# Nanobody variants against an anti-sigma factor antagonist

The target is an anti-sigma factor antagonist.

Target sequence: MDRGERNAEPGRVVLRPAGEIDMATAGEFEATLTEALHRPGVREVVVDLAAVRFLDSSGVRVLVHGVSVGRERDVTLRVTDPQPGVARVLRITGVNTLLGFADSDSDSDAGRPVARGWRGLD

Starting nanobody: EVQLLESGGGLVQPGGSLRLSCAASGFTSEFVLESWVRQAPGKGPEWVSGISVLLGIKYYADSVKGRFTISRDNSKNTLYLQMNSLRAEDTAVYYCARGDDSSDDGGFDYRGQGTLVTVSS

Computed backbone of the complex, before any changes:
Amino acid sequence: MDRGERNAEPGRVVLRPAGEIDMATAGEFEATLTEALHRPGVREVVVDLAAVRFLDSSGVRVLVHGVSVGRERDVTLRVTDPQPGVARVLRITGVNTLLGFADSDSDSDAGRPVARGWRGLD
Amino acid sequence: EVQLLESGGGLVQPGGSLRLSCAASGFTSEFVLESWVRQAPGKGPEWVSGISVLLGIKYYADSVKGRFTISRDNSKNTLYLQMNSLRAEDTAVYYCARGDDSSDDGGFDYRGQGTLVTVSS
Repeated sequence: MDRGERNAEPGRVVLRPAGEIDMATAGEFEATLTEALHRPGVREVVVDLAAVRFLDSSGVRVLVHGVSVGRERDVTLRVTDPQPGVARVLRITGVNTLLGFADSDSDSDAGRPVARGWRGLD
Repeated sequence: EVQLLESGGGLVQPGGSLRLSCAASGFTSEFVLESWVRQAPGKGPEWVSGISVLLGIKYYADSVKGRFTISRDNSKNTLYLQMNSLRAEDTAVYYCARGDDSSDDGGFDYRGQGTLVTVSS
């Protein structure tokens, strides 16, 4: 399949931020993400979170804004490989629900809280 | 110290309406999921509805979709559940529950004492 290899698609940009995305760094992250989403010929932007140790509300808002820009420009925004703490932030805030709207073949129940969180009441 | 206090329960006929409130105090995490959970007599807890506080994204169990509406007044730090078209099956003690990003097991960290809703003809 010619399009089966994600690295082979010419309209794909991968961003690899590192460290902490917080009030001090969110502006730079936002500038980078917005530039990628506006780049001519881009159809997908992937934010690889493997090197991100911390994400606060300012970082979450950058991702949410990026989803809106992507929808307006018909560019898919995805995130990949979040560390456990960042992954929890994405689930609790519901960002995963927003990111799944364009591409999701998802068997995850994005419309409800984590099942583990629920069992913790008992 | 976090405190959660539910109110608004009562006795109502089928088809009726109630609005539950949950006043919260003493906590300021920026990543919070607030939920309503109910427990009918002799049954385990059932998640009903939730709201992501930061983004306002709302979730509902299939059993209540279209009948219940979750909302939050951020200025009063108060969670609401508007319950319409009530059925006998909705009879339960309703709890508000709160979890944040500090728990590794993904559980809810806090709940209130509950408020009883009885739907009876």

Every structure and binding outcome described here is computed, not measured.

## CDR1 and its neighboring loops

Trial 1 makes the replacement F31L in the binder's CDR1, where the phenylalanine lies against target D56, S57, V60, V89 and T93. Relative to the start, the variant is predicted to improve binding, and it becomes the current lead. The leucine keeps only D56 and S57. Next door, binder E30 gives up a hydrogen bond to the S57 backbone, escapes the like charge of D56 and forms a salt bridge with target R61. The smaller side chain may let that acid find a better partner.

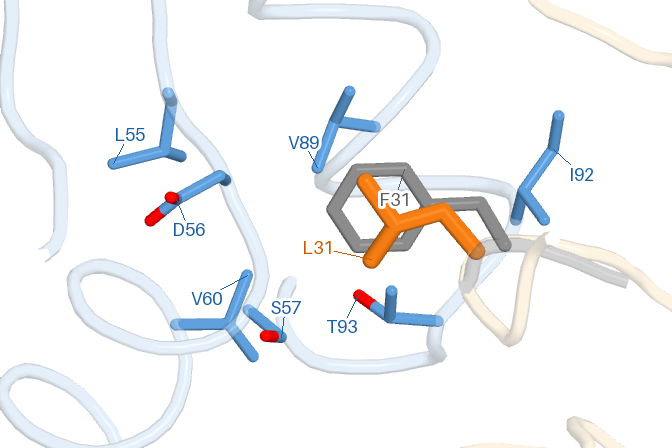
Binder F31L, with the old side chain gray, the new one orange, and target residues including D56, S57, V60 and V89 blue. Only one of the repeated predictions is pictured each time, with dashes for its possible hydrogen bonds; the description keeps to bonds found in a majority of the models.

Trial 2 combines E30K/D101F. Binder E30 pairs with target R61, while D101 in CDR3 has no steady partner. In silico, the pair should lower affinity sharply, so neither is kept. No reliable pose emerges from which to read contacts. A lysine facing R61 would plausibly be repelled, but the phenylalanine may share the blame.

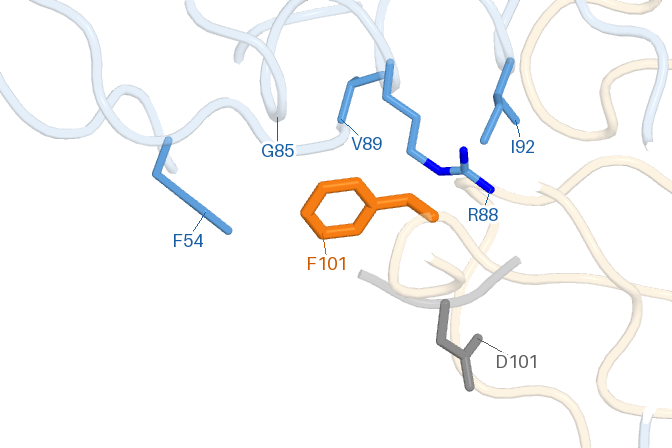
Binder D101F, shown with target F54, G85, R88, V89 and I92.

Trial 3 is S52Y/D100E. Binder S52 in CDR2 rests on target T93 and hydrogen-bonds to its backbone, and binder D100 pairs with target R88. Predicted binding goes down against the current lead. The glutamate preserves the salt bridge, whereas the tyrosine spreads over target I92, T93, G94 and P113 without the hydrogen bond, and binder L55 loses T93. Bulk in place of a small polar group is the likelier cause, although the replacements are not separated.

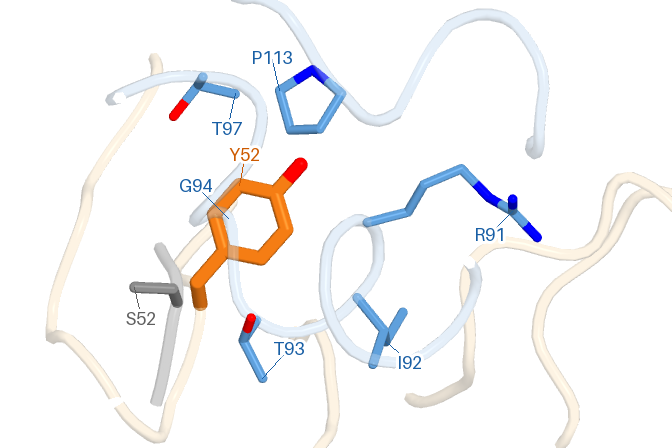
Binder S52Y, with target residues including I92, T93, G94 and P113.

Trial 4 makes E30D/G107A, changing the binder's partner for target R61 and a glycine that grazes target R116. As far as modelled binding goes, the pair is neutral, and the lead stays. D30 still reaches R61 and adds a hydrogen bond to target S57, while A107 makes no lasting contact. The shorter acid seems able to do the same job.

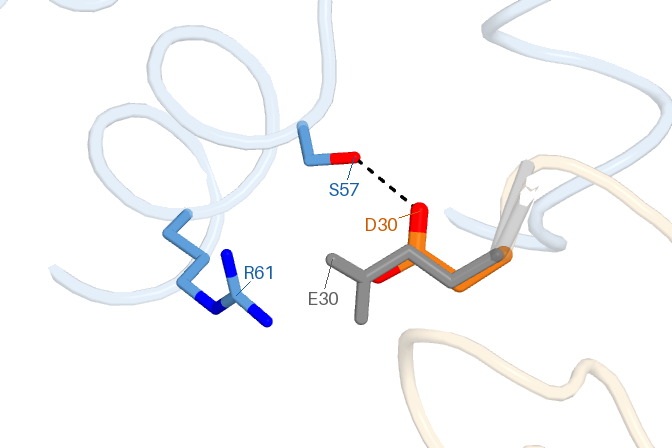
Binder E30D beside target S57 and R61.

Trial 5 tests D100Y/Y110W in CDR3, where D100 pairs with target R88 and Y110 has no steady contact. The prediction is a probable wash, and neither is carried forward. Y100 only brushes target I92 and V114, and W110 remains unengaged. In this background, the salt bridge from position 100 appears dispensable.

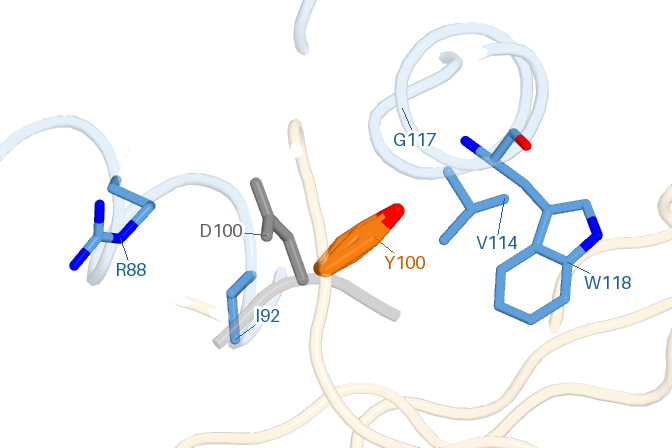
Binder D100Y, with target residues including R88, I92 and V114.

## CDR2 and the adjoining surface

Trial 6 is Y59R, at a binder tyrosine that leans on target G111. Relative to the current lead, it does essentially nothing to predicted binding. The arginine skims target R91, G94, N96, T97 and A110 without settling on any of them, which suggests that the ring contributes little at this stage.

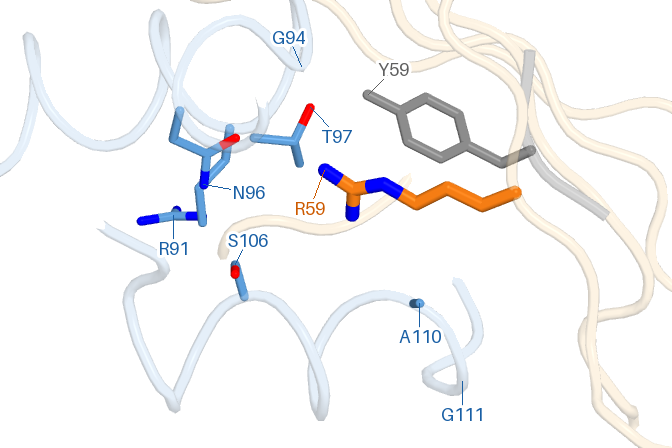
Binder Y59R, with target residues including R91, N96, T97 and G111.

Trial 7 makes I57L, where the binder's isoleucine sits against target G94 and L98. By computation, this should lower affinity, and isoleucine stays. Leucine touches the same residues, so the contacts do not explain the loss. Perhaps branching nearer the backbone fits this surface better.

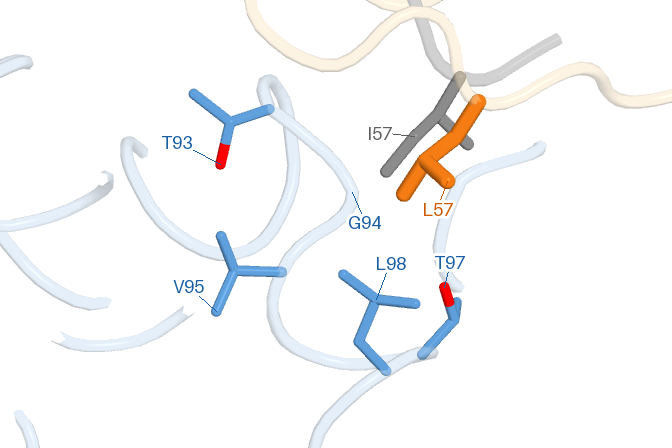
Binder I57L, with target residues including G94, T97 and L98.

Trial 8 combines L55Q/F108D. Binder L55 lies on a largely hydrophobic patch of target V60, V64, T93 and V95, and binder F108 meets target W118. Predicted binding is flat against the current lead, which is retained. Q55 just reaches target R61, D108 has no steady partner, and the nanobody sits differently. The new pose may offset the lost packing, so this is weak evidence that either hydrophobic side chain is expendable in the original one.

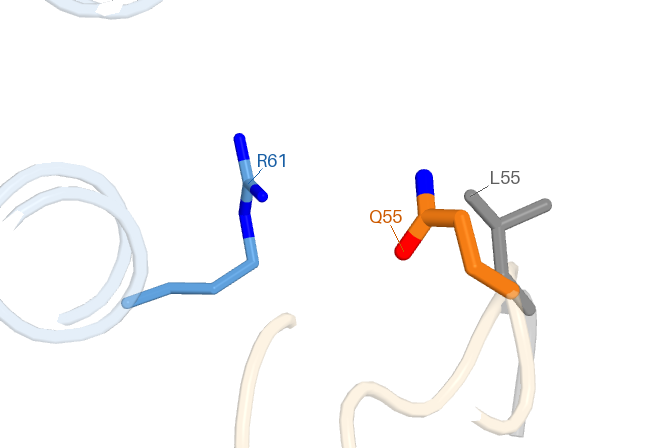
Binder L55Q near target R61, with the old binder laid onto the new pose.

Trial 9 is L33S, at a CDR1 leucine touching target P113. For computed binding, the replacement is neutral, and it is not adopted. Serine still contacts the proline, so a large nonpolar side chain seems unnecessary here.

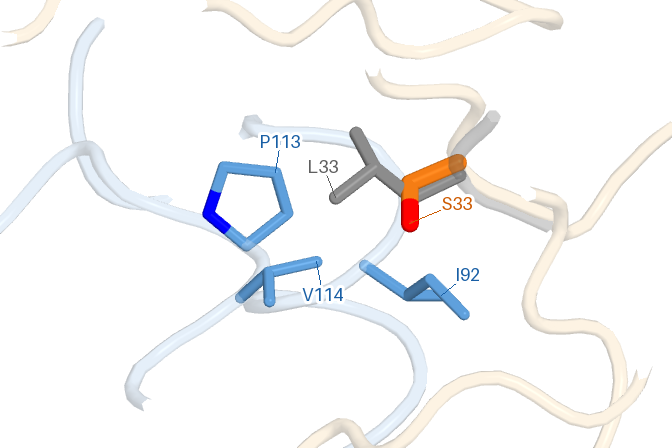
Binder L33S, shown with target I92, P113 and V114.

## CDR3, CDR1 and the target helices they face

Trial 10 makes E30D/G99E. Binder E30 pairs with target R61, and G99 in CDR3 has no steady contact. The prediction is a large improvement, and this variant becomes the current lead. E99 forms salt bridges with target R88 and R91 and lies against I92, while D30 only grazes S57 and R61. Binder Y59 also gains a hydrogen bond to target T97, and binder D105 a backbone hydrogen bond with target R116. Since E30D was part of a neutral pair in trial 4, E99 is the likely source. R88 and R91 sit about a helical turn apart, well placed to share a carboxylate.

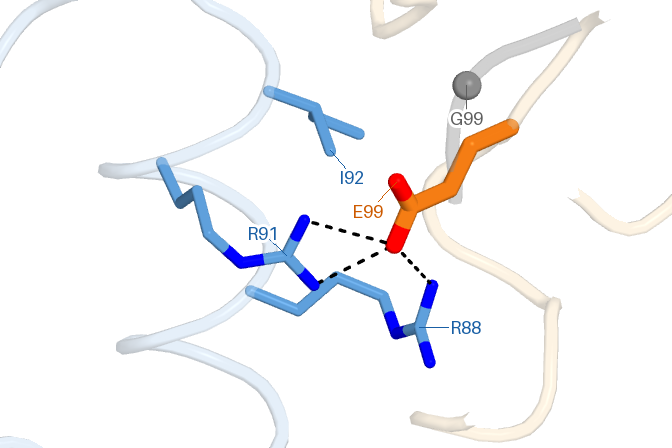
Binder G99E, shown with target R88, R91 and I92.

Trial 11 is D30T/D101Y. Both binder aspartates make only glancing contact, D30 with target S57 and R61, and D101 with target R88, V89 and I92. The variant is expected to reduce binding relative to the current lead. T30 just brushes S57, while Y101 settles against target G85, R88 and V89. The added packing may fail to repay the lost charge near R61, or the ring itself may fit poorly.

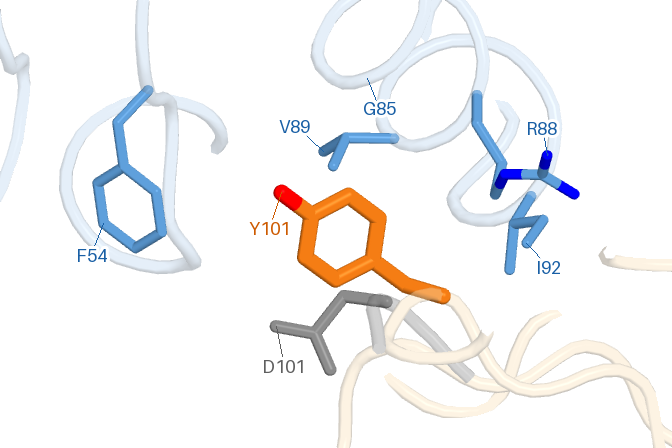
Binder D101Y, with target residues including G85, R88 and V89.

Trial 12 tests L54W/D105V. Binder L54 rests on target S57 and V60, and binder D105 forms salt bridges with target R88 and R116, alongside its backbone hydrogen bond. In silico, the pair should lower affinity greatly. V105 holds none of the aspartate's contacts. W54 lies over target V60, R61 and V64, and neighboring binder L55 loses V60 and T93. Lost charge pairing and crowding by the indole are both plausible causes.

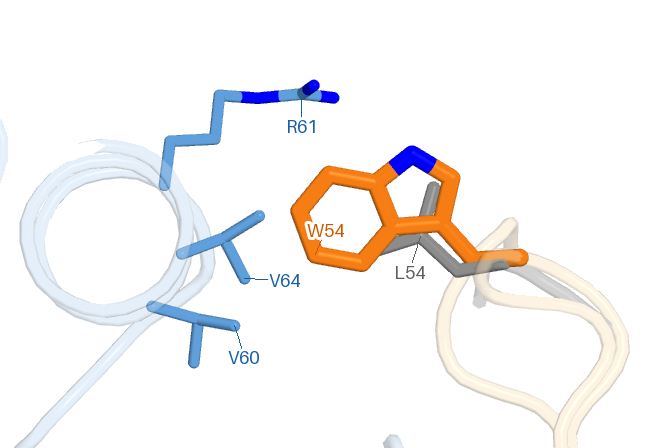
Binder L54W with target V60, R61 and V64, the old binder laid onto the new pose.

Trial 13 makes D30S/E99S. Binder D30 lightly touches target S57 and R61, while E99 engages target R88, R91 and I92. Predicted binding falls far below the current lead. S30 merely grazes S57 and S99 merely grazes I92, and the hydrogen bonds that binder Y59 and D105 gained in trial 10 disappear. This supports E99 as an anchor for the surrounding interface, though the acid at position 30 is removed too.

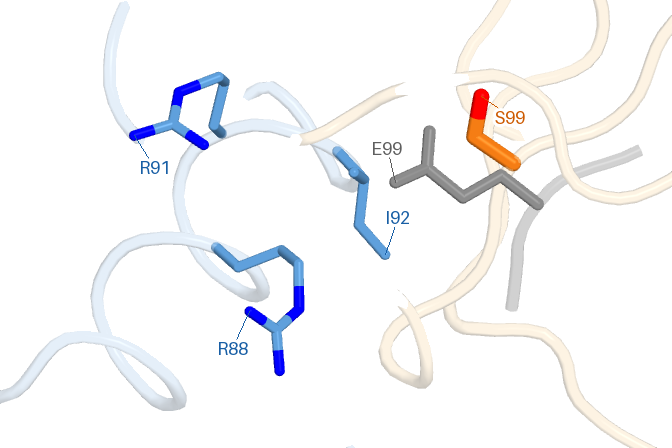
Binder E99S, shown with target R88, R91 and I92.

Trial 14 combines V32A/D101M. Binder V32 brushes target I92, and D101 sits loosely by target R88, V89 and I92. As far as predicted binding goes, the pair is beneficial, and it becomes the current lead. M101 now packs against those same residues, A32 remains marginal, and binder framework residue R111 picks up target W118. A flexible nonpolar chain may suit this helix face better than the rings tried earlier, but each came with a second replacement, and A32 could contribute here.

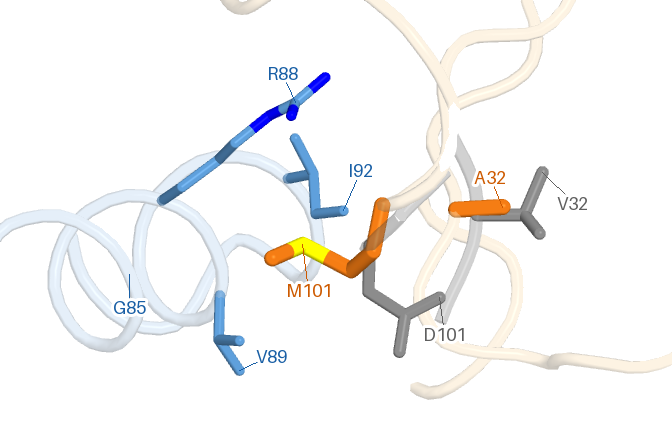
Binder V32A/D101M, shown with target G85, R88, V89 and I92.

Trial 15 is D30E. In the current lead, binder D30 hydrogen-bonds to target S57 and pairs with R61. The computed result is a probable wash, so aspartate stays. Glutamate keeps the salt bridge without the hydrogen bond, suggesting that charge matters more here than length.

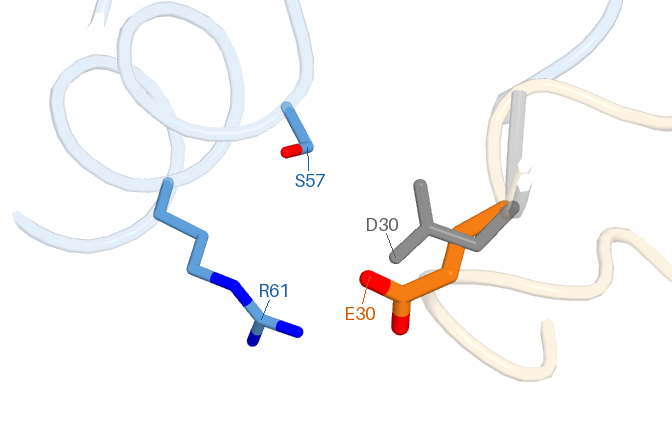
Binder D30E beside target S57 and R61.

Trial 16 makes D100L, at a binder aspartate that now has a backbone hydrogen bond with target R88. The replacement is predicted to reduce binding severely, and it is not kept. Leucine loses that bond and only skims R88 and I92. Because tyrosine was tolerated in trial 5, the aspartate is no universal requirement. It may instead support the shape CDR3 takes once E99 and M101 engage the helix.

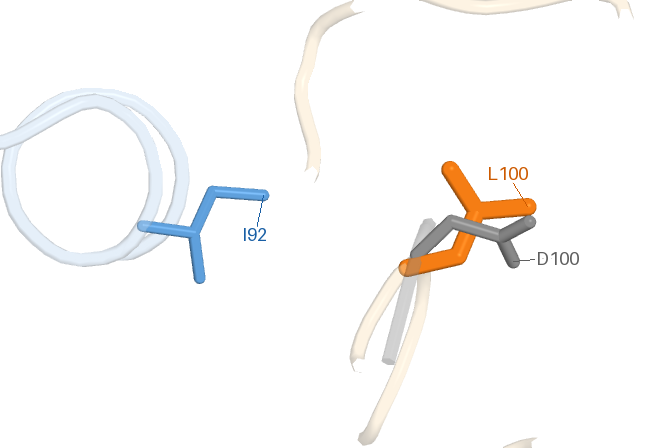
Binder D100L beside target I92.

## The interface as a whole

The best design overall comes from trial 14. It carries E30D/F31L/V32A/G99E/D101M and is predicted to bind far better than the start, with a confidently modelled interface.

Final sequence: EVQLLESGGGLVQPGGSLRLSCAASGFTSDLALESWVRQAPGKGPEWVSGISVLLGIKYYADSVKGRFTISRDNSKNTLYLQMNSLRAEDTAVYYCAREDMSSDDGGFDYRGQGTLVTVSS

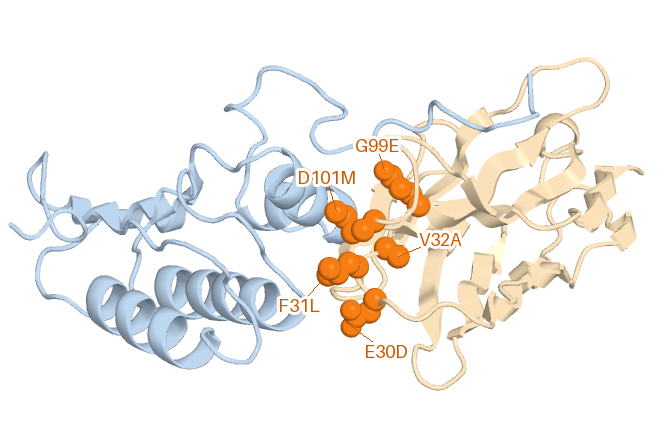
The final complex, with the target pale blue, the binder pale orange and the side chains that differ from the start as orange spheres.

Above all, the predictions favor an acidic CDR3 facing the target's arginines. Binder E99 and D105 pair with target R88 and R91, binder D104 reaches target R119, and aspartate is strongly preferred to leucine at position 100 in this setting. Beside these acids, methionine at 101 covers target V89 and I92. In CDR1, the models favor leucine over phenylalanine at 31 and accept either acid at 30, opposite target R61.

In CDR2, they favor keeping a small hydrogen-bonding serine at 52 against target T93, and isoleucine at 57. Binder L54 and L55 cover the patch around target V60, while binder F108 and framework residues including V37 and R111 surround target W118, although no trial isolates their worth. Binder positions 33 and 59 look more tolerant, at least in the earlier lead.

The predictions argue against stripping the acids from binder positions 30, 99, 100 and 105 of this design, and against large aromatic rings at 52, 54 and 101. Apart from position 100, those cautions rest on paired replacements, so the blame on any single residue remains an inference.